The target was the RNA-binding domain of transcription termination factor Rho 1 from Ehrlichia chaffeensis: AAIGGGVVEILSDGFGFLRSPEANYAASGDDVYISAGQIKKFNLRTGDIVSGEIRAPSEKERYFTLVKAHSINFTD

The starting binder was an antibody Fv: VH: QVQLQQWGAGLLKPSETLSLTCAVYGGSVSSASLSWIRQPPGKGLEWIGEITRSGRLLYNPSLKSRVTMSVDTSKNQFSLKVSSVTAADTAVYFCARSQRRRTLTVVWGKGTTVTVSS VL: QSVLTQPPSASGTPGQRVSISCSGSSSNGDALLVWWYQQLPGTAPKLLIFDNNKRPSGVPDRFSGSKSGTSASLAISGLRSEDEADYYCAAIYLSDSLYVFGTGTKVTVL

Co-folded model of the target and the binder:
């Protein structure tokens, strides 16, 4: 499974992204989508630093998607 | 600040290949998302495609079979080719670069007018 | 295909508030993210709003964006003569890699 990370930004609709504020070759390089369900499940808040499992986008998808959070603010 | 300079042949015959180049100054092609957009005379904007920050190629499905985009990191440039052009491809073609840091910065080229004649 | 419909025109007098709608119909559901661009005559577009309601540096706060369900809106408060331009929304959808521009709105300052 691919591993990605970034800083959580939650939008007003309730979903969010892992933002990479700098180019980072270790992550996907693109922003990672976080569903509203995942935000609730992992109790994520804007500004949280997250790493976890990501899924690559299919041909019809624009973003990587967070599947599972492994670390939030450097703690499990 | 980041500026884009674009060029390419502006007059084509049907069936020819459109080829445009966009050079990036004051920033890098490697740290940003790179896009092509066109605007037929008197009409709205149409997205052609994008090279994402990770290098993924995304194309407008209606154009995908005829469009190729590429990046030349050594020249800090990115390019568009549209094969088998027709009069429907007559438009102003824009390149654009977007980069997210604290905010999103989007810079557009000034446009290249492309006319496909008979 | 996906279509983002905008009113073809909108107008106001200096100081007024003008709102421009951007309505989508798509088999892919609601738009995920919406952008707004200003295009002054004879120039390339300029980003006004990104990620539904955020302003890039240098864009005055009299420009604001909102999104609800299948529609989005750009509001220009304190309308000024330099706001006379064409305005385009753009959107993406979660299950679609397409970036869709709206049909465009010409704003006239009376």
């Amino acid at each position: 499974a691919a591993i990605g990370g970034g800083v959580v930004e939650i939008l007003s609709d309730g979903f969010g992204f892992l933002r990479s504020p700098e180019a980072n070759y270790a992550a996907s390089g693109d922003d990672v989508y976080i569903s509203a369900g995942q935000i609730k499940k992992f109790n994520l808040r804007t500004g949280d630093i997250v790493s976890g499992e990501i899924r690559a986008p299919s041909e019809k998808e624009r973003y990587f998607t967070l599947v599972k959070a492994h670390s939030i603010n450097f703690t499990d | 600040q980041v500026q884009l300079q674009q060029w390419g042949a502006g007059l084509l015959k049907p069936s020819e290949t459109l080829s445009l180049t966009c050079a990036v100054y004051g920033g890098s092609v490697s740290s940003a998302s790179l896009s092509w957009i066109r605007q037929p005379p008197g009409k709205g904007l149409e997205w052609i495609g994008e090279i994402t920050r990770s290098g993924r190629l995304l194309y407008n499905p209606s154009l995908k079979s005829r469009v190729t985009m590429s990046v030349d990191t050594s020249k800090n440039q990115f390019s568009l080719k549209v094969s088998s052009v027709t009069a429907a491809d007559t438009a102003v073609y824009f390149c654009a670069r977007s980069q997210r840091r604290r905010t999103l910065t989007v810079v557009w080229g000034k446009g290249t007018t492309v006319t496909v004649s008979s | 295909q996906s279509v983002l419909t905008q009113p073809p025109s909108a107008s106001g007098t200096p100081g007024q508030r003008v709102s421009i709608s951007c309505s989508g119909s798509s088999s892919n559901g609601d738009a995920l993210l919406v952008w707004w661009y200003q295009q002054l005559p004879g120039t390339a577009p300029k980003l006004l709003i990104f990620d539904n309601n955020k302003r890039p540096s240098g864009v005055p706060d009299r420009f604001s964006g909102s999104k609800s369900g299948t529609s989005a809106s750009l509001a220009i408060s304190g309308l000024r003569s330099e706001d006379e331009a064409d305005y385009y929304c753009a959107a993406i959808y979660l299950s679609d890699s397409l970036y869709v521009f709206g049909t465009g709105t010409k704003v006239t300052v009376l």

The site combined strands bearing F15, F17, Y33, E9 and R19 with loops that included S28 to D31 and P57 to Y63. VL L32 and VL L33 covered the aromatic residues, CDR-H2 hydrogen-bonded to D30, and both chains met R62.

Binder residues carry the prefix VH or VL and are numbered sequentially along each chain; unprefixed residues belong to the target. All structures and outcomes were computed, and none was tested experimentally. Each step started from the baseline, the best design up to that point.

## Step 1: VH R100Y + VL S97P

VH R100 formed a salt bridge with D31 beside the like-charged R19, while VL S97 made backbone hydrogen bonds with K60 and R62. The calculation was indifferent to the pair. Tyrosine still lay against R19, and proline made no lasting contact. A new salt bridge from VH R101 to E22 may have offset the lost bonds.

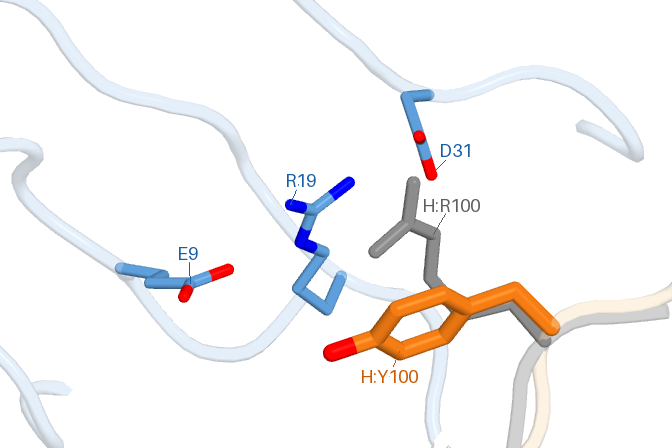
VH R100Y, with the old side chain gray, the new one orange, and target residues E9, R19 and D31 blue. Dashes in these pictures mark polar contacts in a single prediction; the discussion ignores those that don't recur across predictions.

## Step 2: VH L58E + VL S95D

VH L58 rested against R62, and VL S95 grazed K60. This variant was disfavored by the calculation. Both new carboxylates lay near E61, and VH K64 lost its salt bridge to E59, suggesting a cost from repulsion or lost packing.

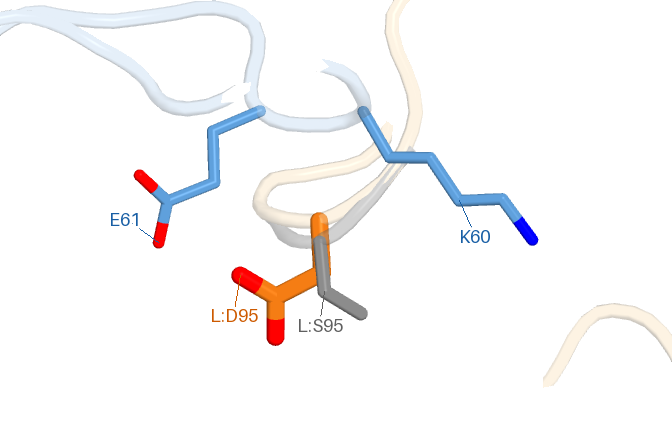
VL S95D beside K60 and E61.

## Step 3: VH T52K + VH R56H

VH T52 hydrogen-bonded to D30, and VH R56 to the backbone of S58, E61 and R62. The calculation showed no preference. Lysine leaned on D30 but approached the positive R62. Histidine kept the bonds to S58 and E61, perhaps preserving enough of arginine's role.

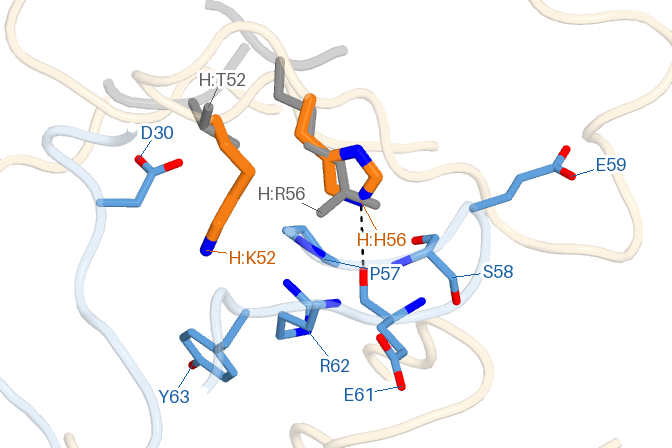
VH T52K + VH R56H with D30 and the P57 to Y63 loop.

## Step 4: VH S54K + VL L94Y

VH S54 hydrogen-bonded to D30, and VL L94 lay against Y33. The calculation disfavored the replacements. Tyrosine added bonds to R55, E61 and T65, but lysine turned toward A27 and S28, and CDR-H2 lost its bonds to D30. That loss plausibly outweighed the gains.

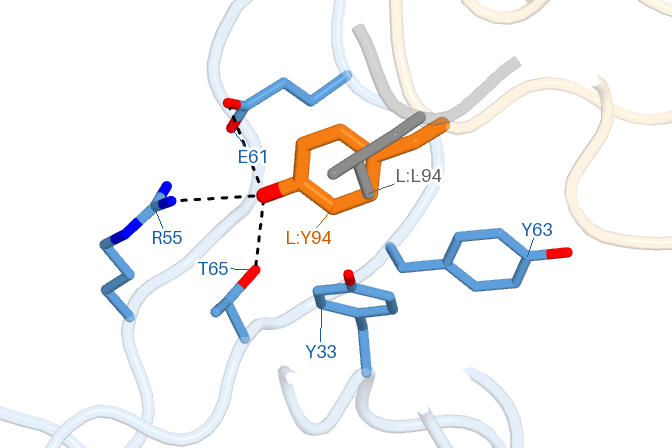
VL L94Y among Y33, R55, E61, Y63 and T65.

## Step 5: VH R56E + VL K54G + VL S97Q

VH R56 and VL S97 both bonded to the loop carrying R62, while VL K54 paired with E9. The combination was strongly disfavored, and no reliable binding arrangement emerged. Contacts therefore offered no explanation, although losing positive charge may have suited this acid-rich site poorly.

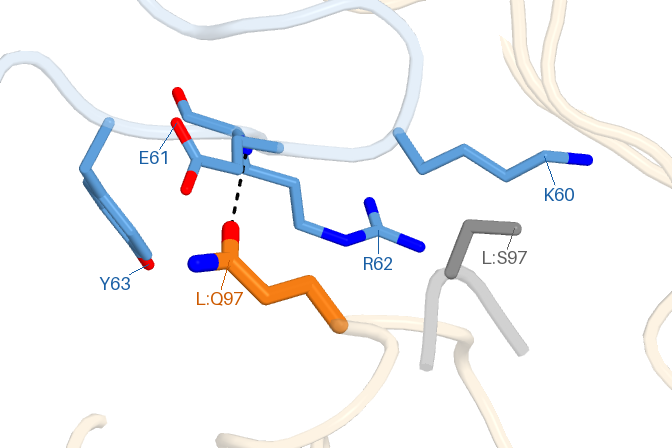
VL S97Q near K60 to Y63, with the old binder superimposed on the new pose.

## Step 6: VH R100Y + VL D96S

VH R100 paired with D31, and VL D96 shared a backbone hydrogen bond with K60. The calculation favored the baseline over this variant. Tyrosine bonded to E9, and serine retained the K60 bond. However, the D31 salt bridge disappeared, along with backbone bonds from CDR-H2 to D30 and from VL S97 to K60, possibly loosening both target loops.

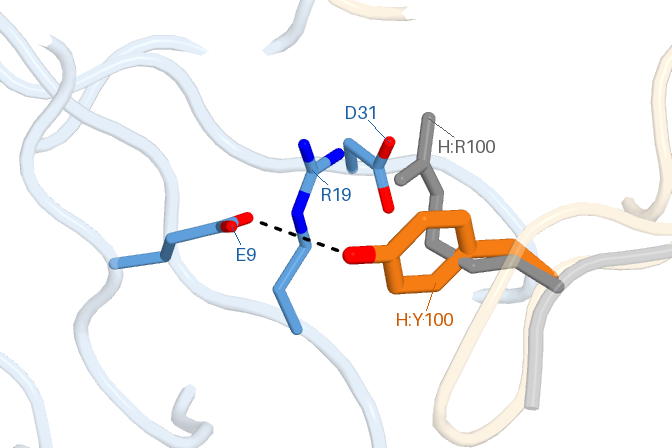
VH R100Y near E9, R19 and D31.

## Step 7: VH R53Q + VL I92T

VH R53 hydrogen-bonded to G29 and D30, while VL I92 sat against R62 and Y63. The pair was favored by the calculation and became the baseline. Glutamine rested on G29, and threonine kept isoleucine's contacts while adding a hydrogen bond to Y63. A small polar group may have suited that polar setting, though neither mutation was tested alone.

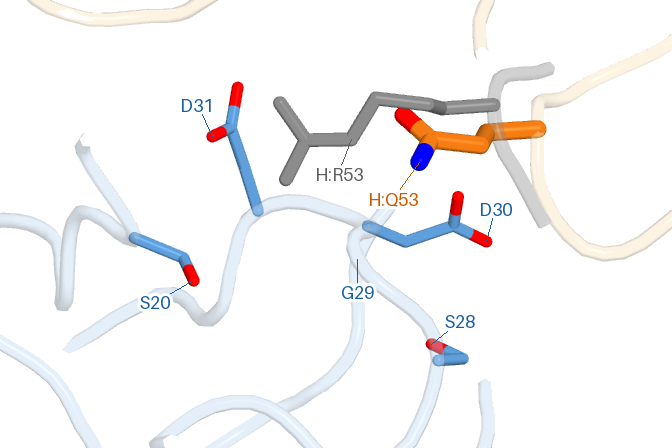
VH R53Q beside S20 and the S28 to D31 loop.

## Step 8: VH R100Y + VL L94H + VL S95W

VH R100 contacted R19 and D31, VL L94 touched Y33, and VL S95 brushed K60. Together, the mutations were disfavored. Histidine bonded to T65 and tryptophan lay on E61, but these additions apparently could not repay the loss of the D31 salt bridge and of backbone bonds elsewhere.

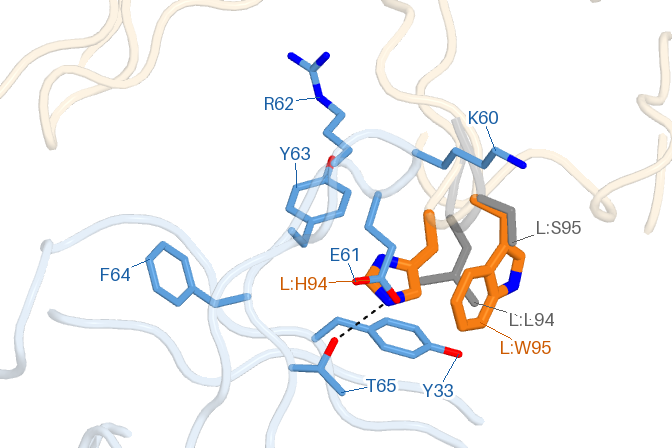
VL L94H + VL S95W with Y33 and K60 to T65.

## Step 9: VH R56H + VL K54N + VL L94K

VH R56 bonded to the backbone of S58, E59 and E61, VL K54 paired with E9, and VL L94 touched Y33. The result was level with the baseline. Histidine lost steady contact, while asparagine hydrogen-bonded to E9. The new lysine stayed on Y33 and formed a salt bridge with E61, which may have compensated.

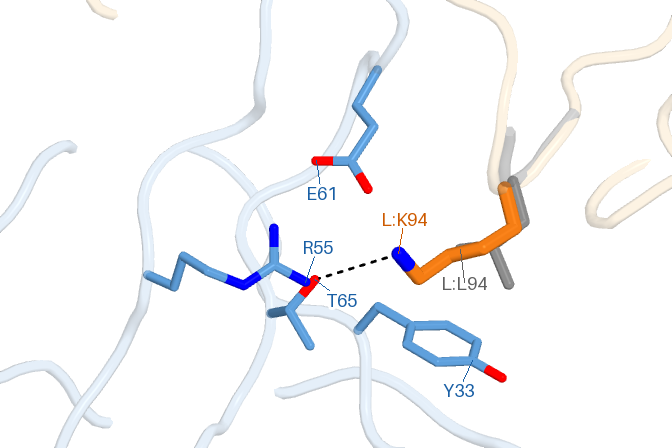
VL L94K among Y33, R55, E61 and T65.

## Step 10: VH Q53R + VH R100Y

VH Q53 rested on G29, and VH R100 paired with D31. The calculation neither favored nor disfavored the change. The restored arginine paired with E22 and tyrosine bonded to E9, in what seemed an even exchange of polar contacts.

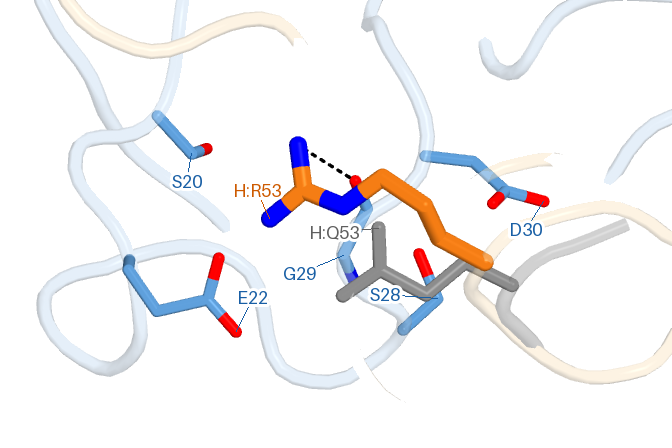
VH Q53R near E22, G29 and D30.

## Step 11: VH R102G + VL L32M + VL N52Y

VL L32 nestled among F15, F17, Y33 and Y63, whereas VH R102 only skimmed P21 and VL N52 skimmed L11. The calculation heavily disfavored this set. Tyrosine bonded to S12, methionine kept only a faint contact with F15, and the binder shifted. Lost aromatic packing was a likely cause, though the other mutations could have contributed.

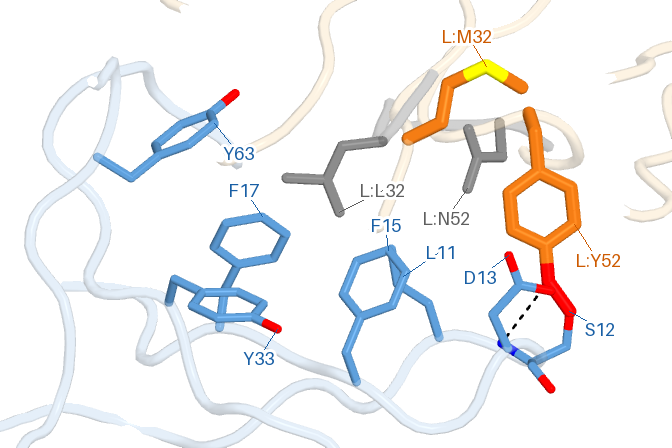
VL L32M + VL N52Y with S12, F15, F17, Y33 and Y63.

## Step 12: VL N53D + VL S95D + VL D96S

VL N53 had no stable contact, VL S95 grazed K60, and VL D96 bonded to the K60 backbone. Favored by the calculation, all three mutations were carried forward. VL D53 just reached S12, VL D95 lay near the like-charged E61, and VL S96 kept the backbone bond. VH R56 regained its bond to R62, but other contacts were lost, leaving the improvement without a clear explanation.

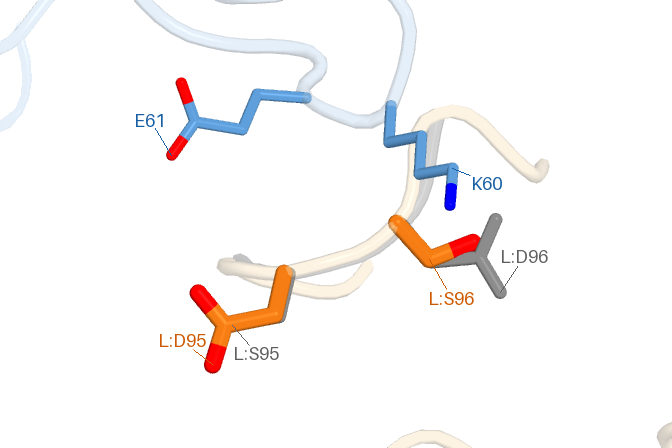
VL S95D + VL D96S beside K60 and E61.

## Step 13: VH S98E + VL A31L

Neither VH S98 nor VL A31 consistently touched the target. The calculation slightly favored the pair, which joined the baseline. The new side chains made no steady contact either, but VL D53 gained a hydrogen bond to S12. Any benefit was probably indirect, perhaps through loop shape.

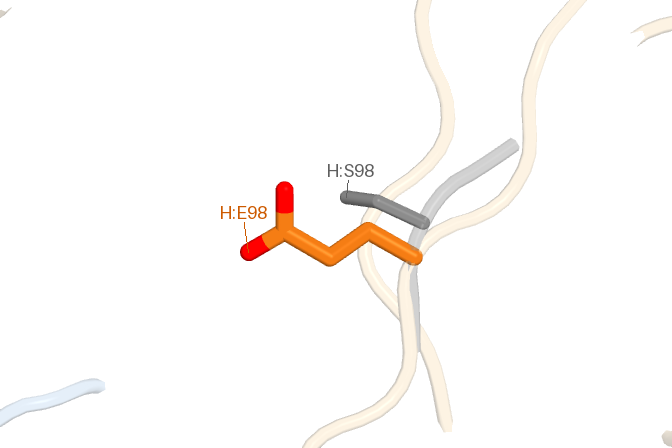
VH S98E, with no target residue close enough to draw.

## Step 14: VH T52K + VH R101M

VH T52 hydrogen-bonded to D30, and VH R101 lay against P21. The outcome was essentially unchanged. Lysine again sat against D30 near R62. Methionine preserved the P21 contact, suggesting that it relied on side-chain carbons more than on charge.

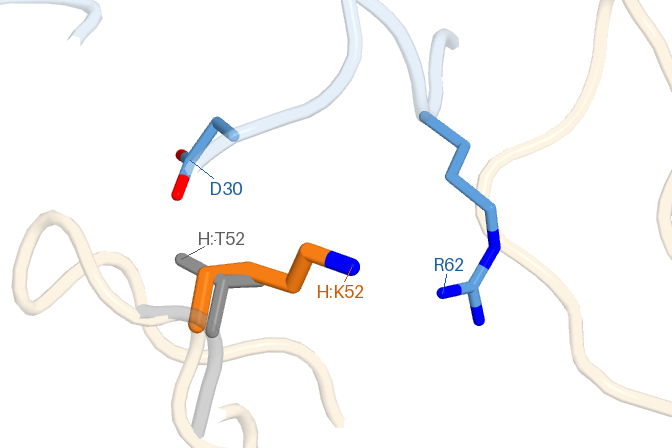
VH T52K with D30 and R62.

## Step 15: VH Q53R + VH R100K + VL N28D

VH Q53 contacted G29 and D30, VH R100 paired with D31, and VL N28 had no regular partner on the target. The calculation rated variant and baseline alike. VH R53 took over D31, while VH K100 took E9 from VL K54, so both acids remained paired, probably with little net effect.

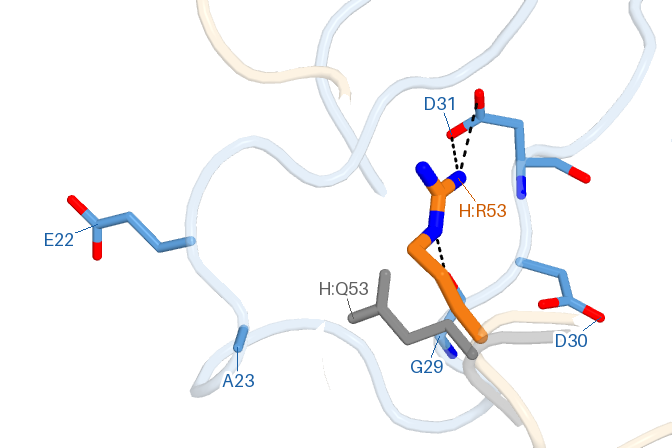
VH Q53R beside G29, D30 and D31.

## Step 16: VH Q53Y + VL L32W

VH Q53 touched G29 and D30, and VL L32 fitted against F15, Y33 and Y63. These substitutions were disfavored by a wide margin. Tryptophan scarcely reached F15, while tyrosine lay on D30 and VH T52 lost its bond there. The bulky rings may have disrupted both regions.

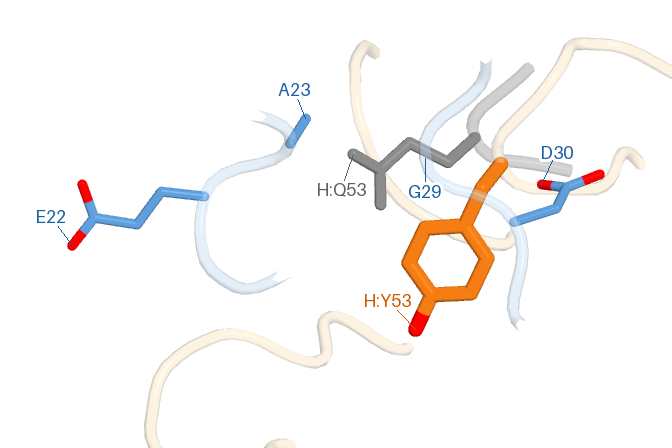
VH Q53Y near E22, A23, G29 and D30.

## Step 17: VH Q53R + VL D95S

VH Q53 contacted G29 and D30, and VL D95 sat near E61. Restoring both starting residues made no appreciable difference. Arginine paired with D31 and serine brushed K60, hinting that the earlier gains did not depend strongly on these two positions.

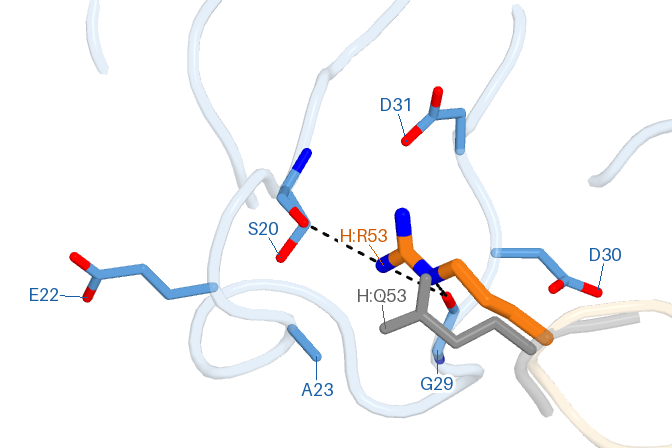
VH Q53R with S20, G29, D30 and D31.

## Step 18: VL S96E + VL L98D

In this baseline, VL S96 only skimmed K60, E61 and R62, and VL L98 grazed R62. Neither design was favored over the other. Glutamate made a backbone bond with K60, and aspartate remained at the edge of R62. Neither acid formed a salt bridge, which may explain the indifference.

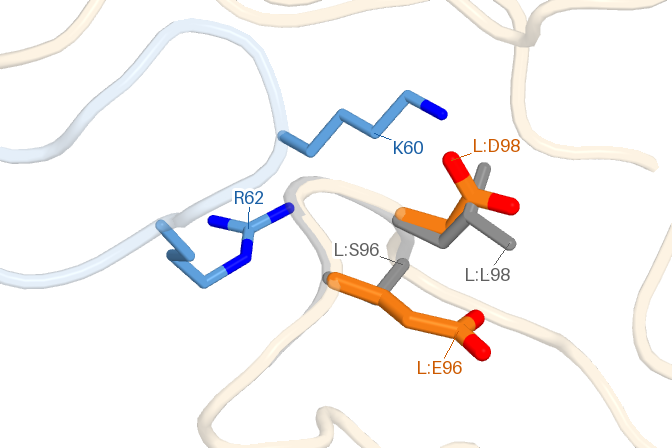
VL S96E + VL L98D near K60 and R62.

## Step 19: VH R101S + VL D53N + VL S97P

VH R101 lay on P21, VL D53 bonded to S12, and VL S97 made backbone bonds with K60 and R62. The calculation found little to choose between variant and baseline. The P21 and S12 contacts faded, suggesting that they were peripheral, while proline rested on K60 and kept the R62 bond.

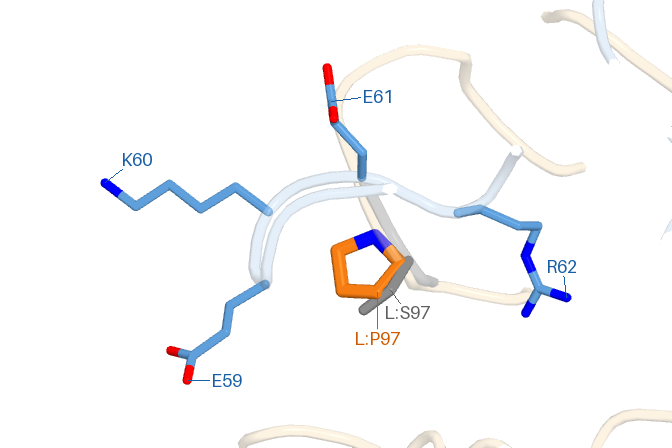
VL S97P beside E59 to R62.

## The final design and the site's preferences

The best design was the baseline from step 13, which the calculation strongly favored over the start. It carried VH R53Q + VH S98E + VL A31L + VL N53D + VL I92T + VL S95D + VL D96S.

Its sequence was: VH: QVQLQQWGAGLLKPSETLSLTCAVYGGSVSSASLSWIRQPPGKGLEWIGEITQSGRLLYNPSLKSRVTMSVDTSKNQFSLKVSSVTAADTAVYFCAREQRRRTLTVVWGKGTTVTVSS VL: QSVLTQPPSASGTPGQRVSISCSGSSSNGDLLLVWWYQQLPGTAPKLLIFDNDKRPSGVPDRFSGSKSGTSASLAISGLRSEDEADYYCAATYLDSSLYVFGTGTKVTVL

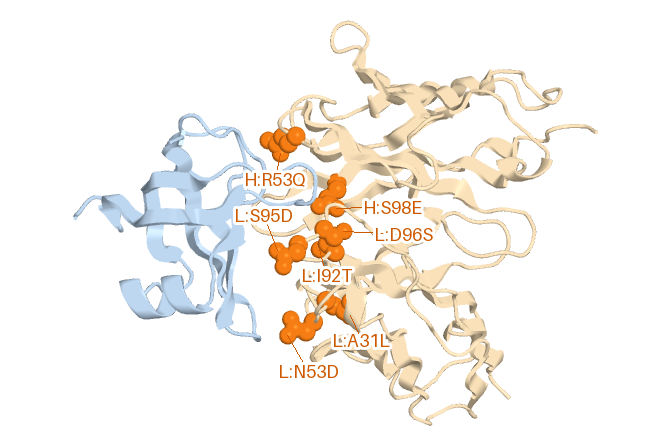
The final complex, with the target pale blue, the binder pale orange and the mutated side chains as orange spheres.

The predictions favored an interface centered on leucines at VL 32 and VL 33, covering F15, F17, Y33 and Y63. Around them, the small hydroxyl residues VH T52 and VH S54 bonded to D30, VH R56 held the backbone of the S58 to R62 stretch, and VL T92 combined packing with a bond to Y63. Complementary charges completed the rim: VH E50 with R62, VH R100 with D31, VL D51 with R19, VL K54 with E9 and VL K67 with D13. Several of these positions were never varied, and mutations always came in groups, so individual roles remained inferences.

The calculation most disfavored combinations that replaced VL L32 with methionine or tryptophan, or that made VH 56 acidic while removing VL K54. Variants with aromatic rings at VL 94 also fared worse, despite their extra contacts. Overall, the predictions favored preserving the leucine packing and the hydrogen bonds to D30, while tolerating many exchanges of polar partners at the rim.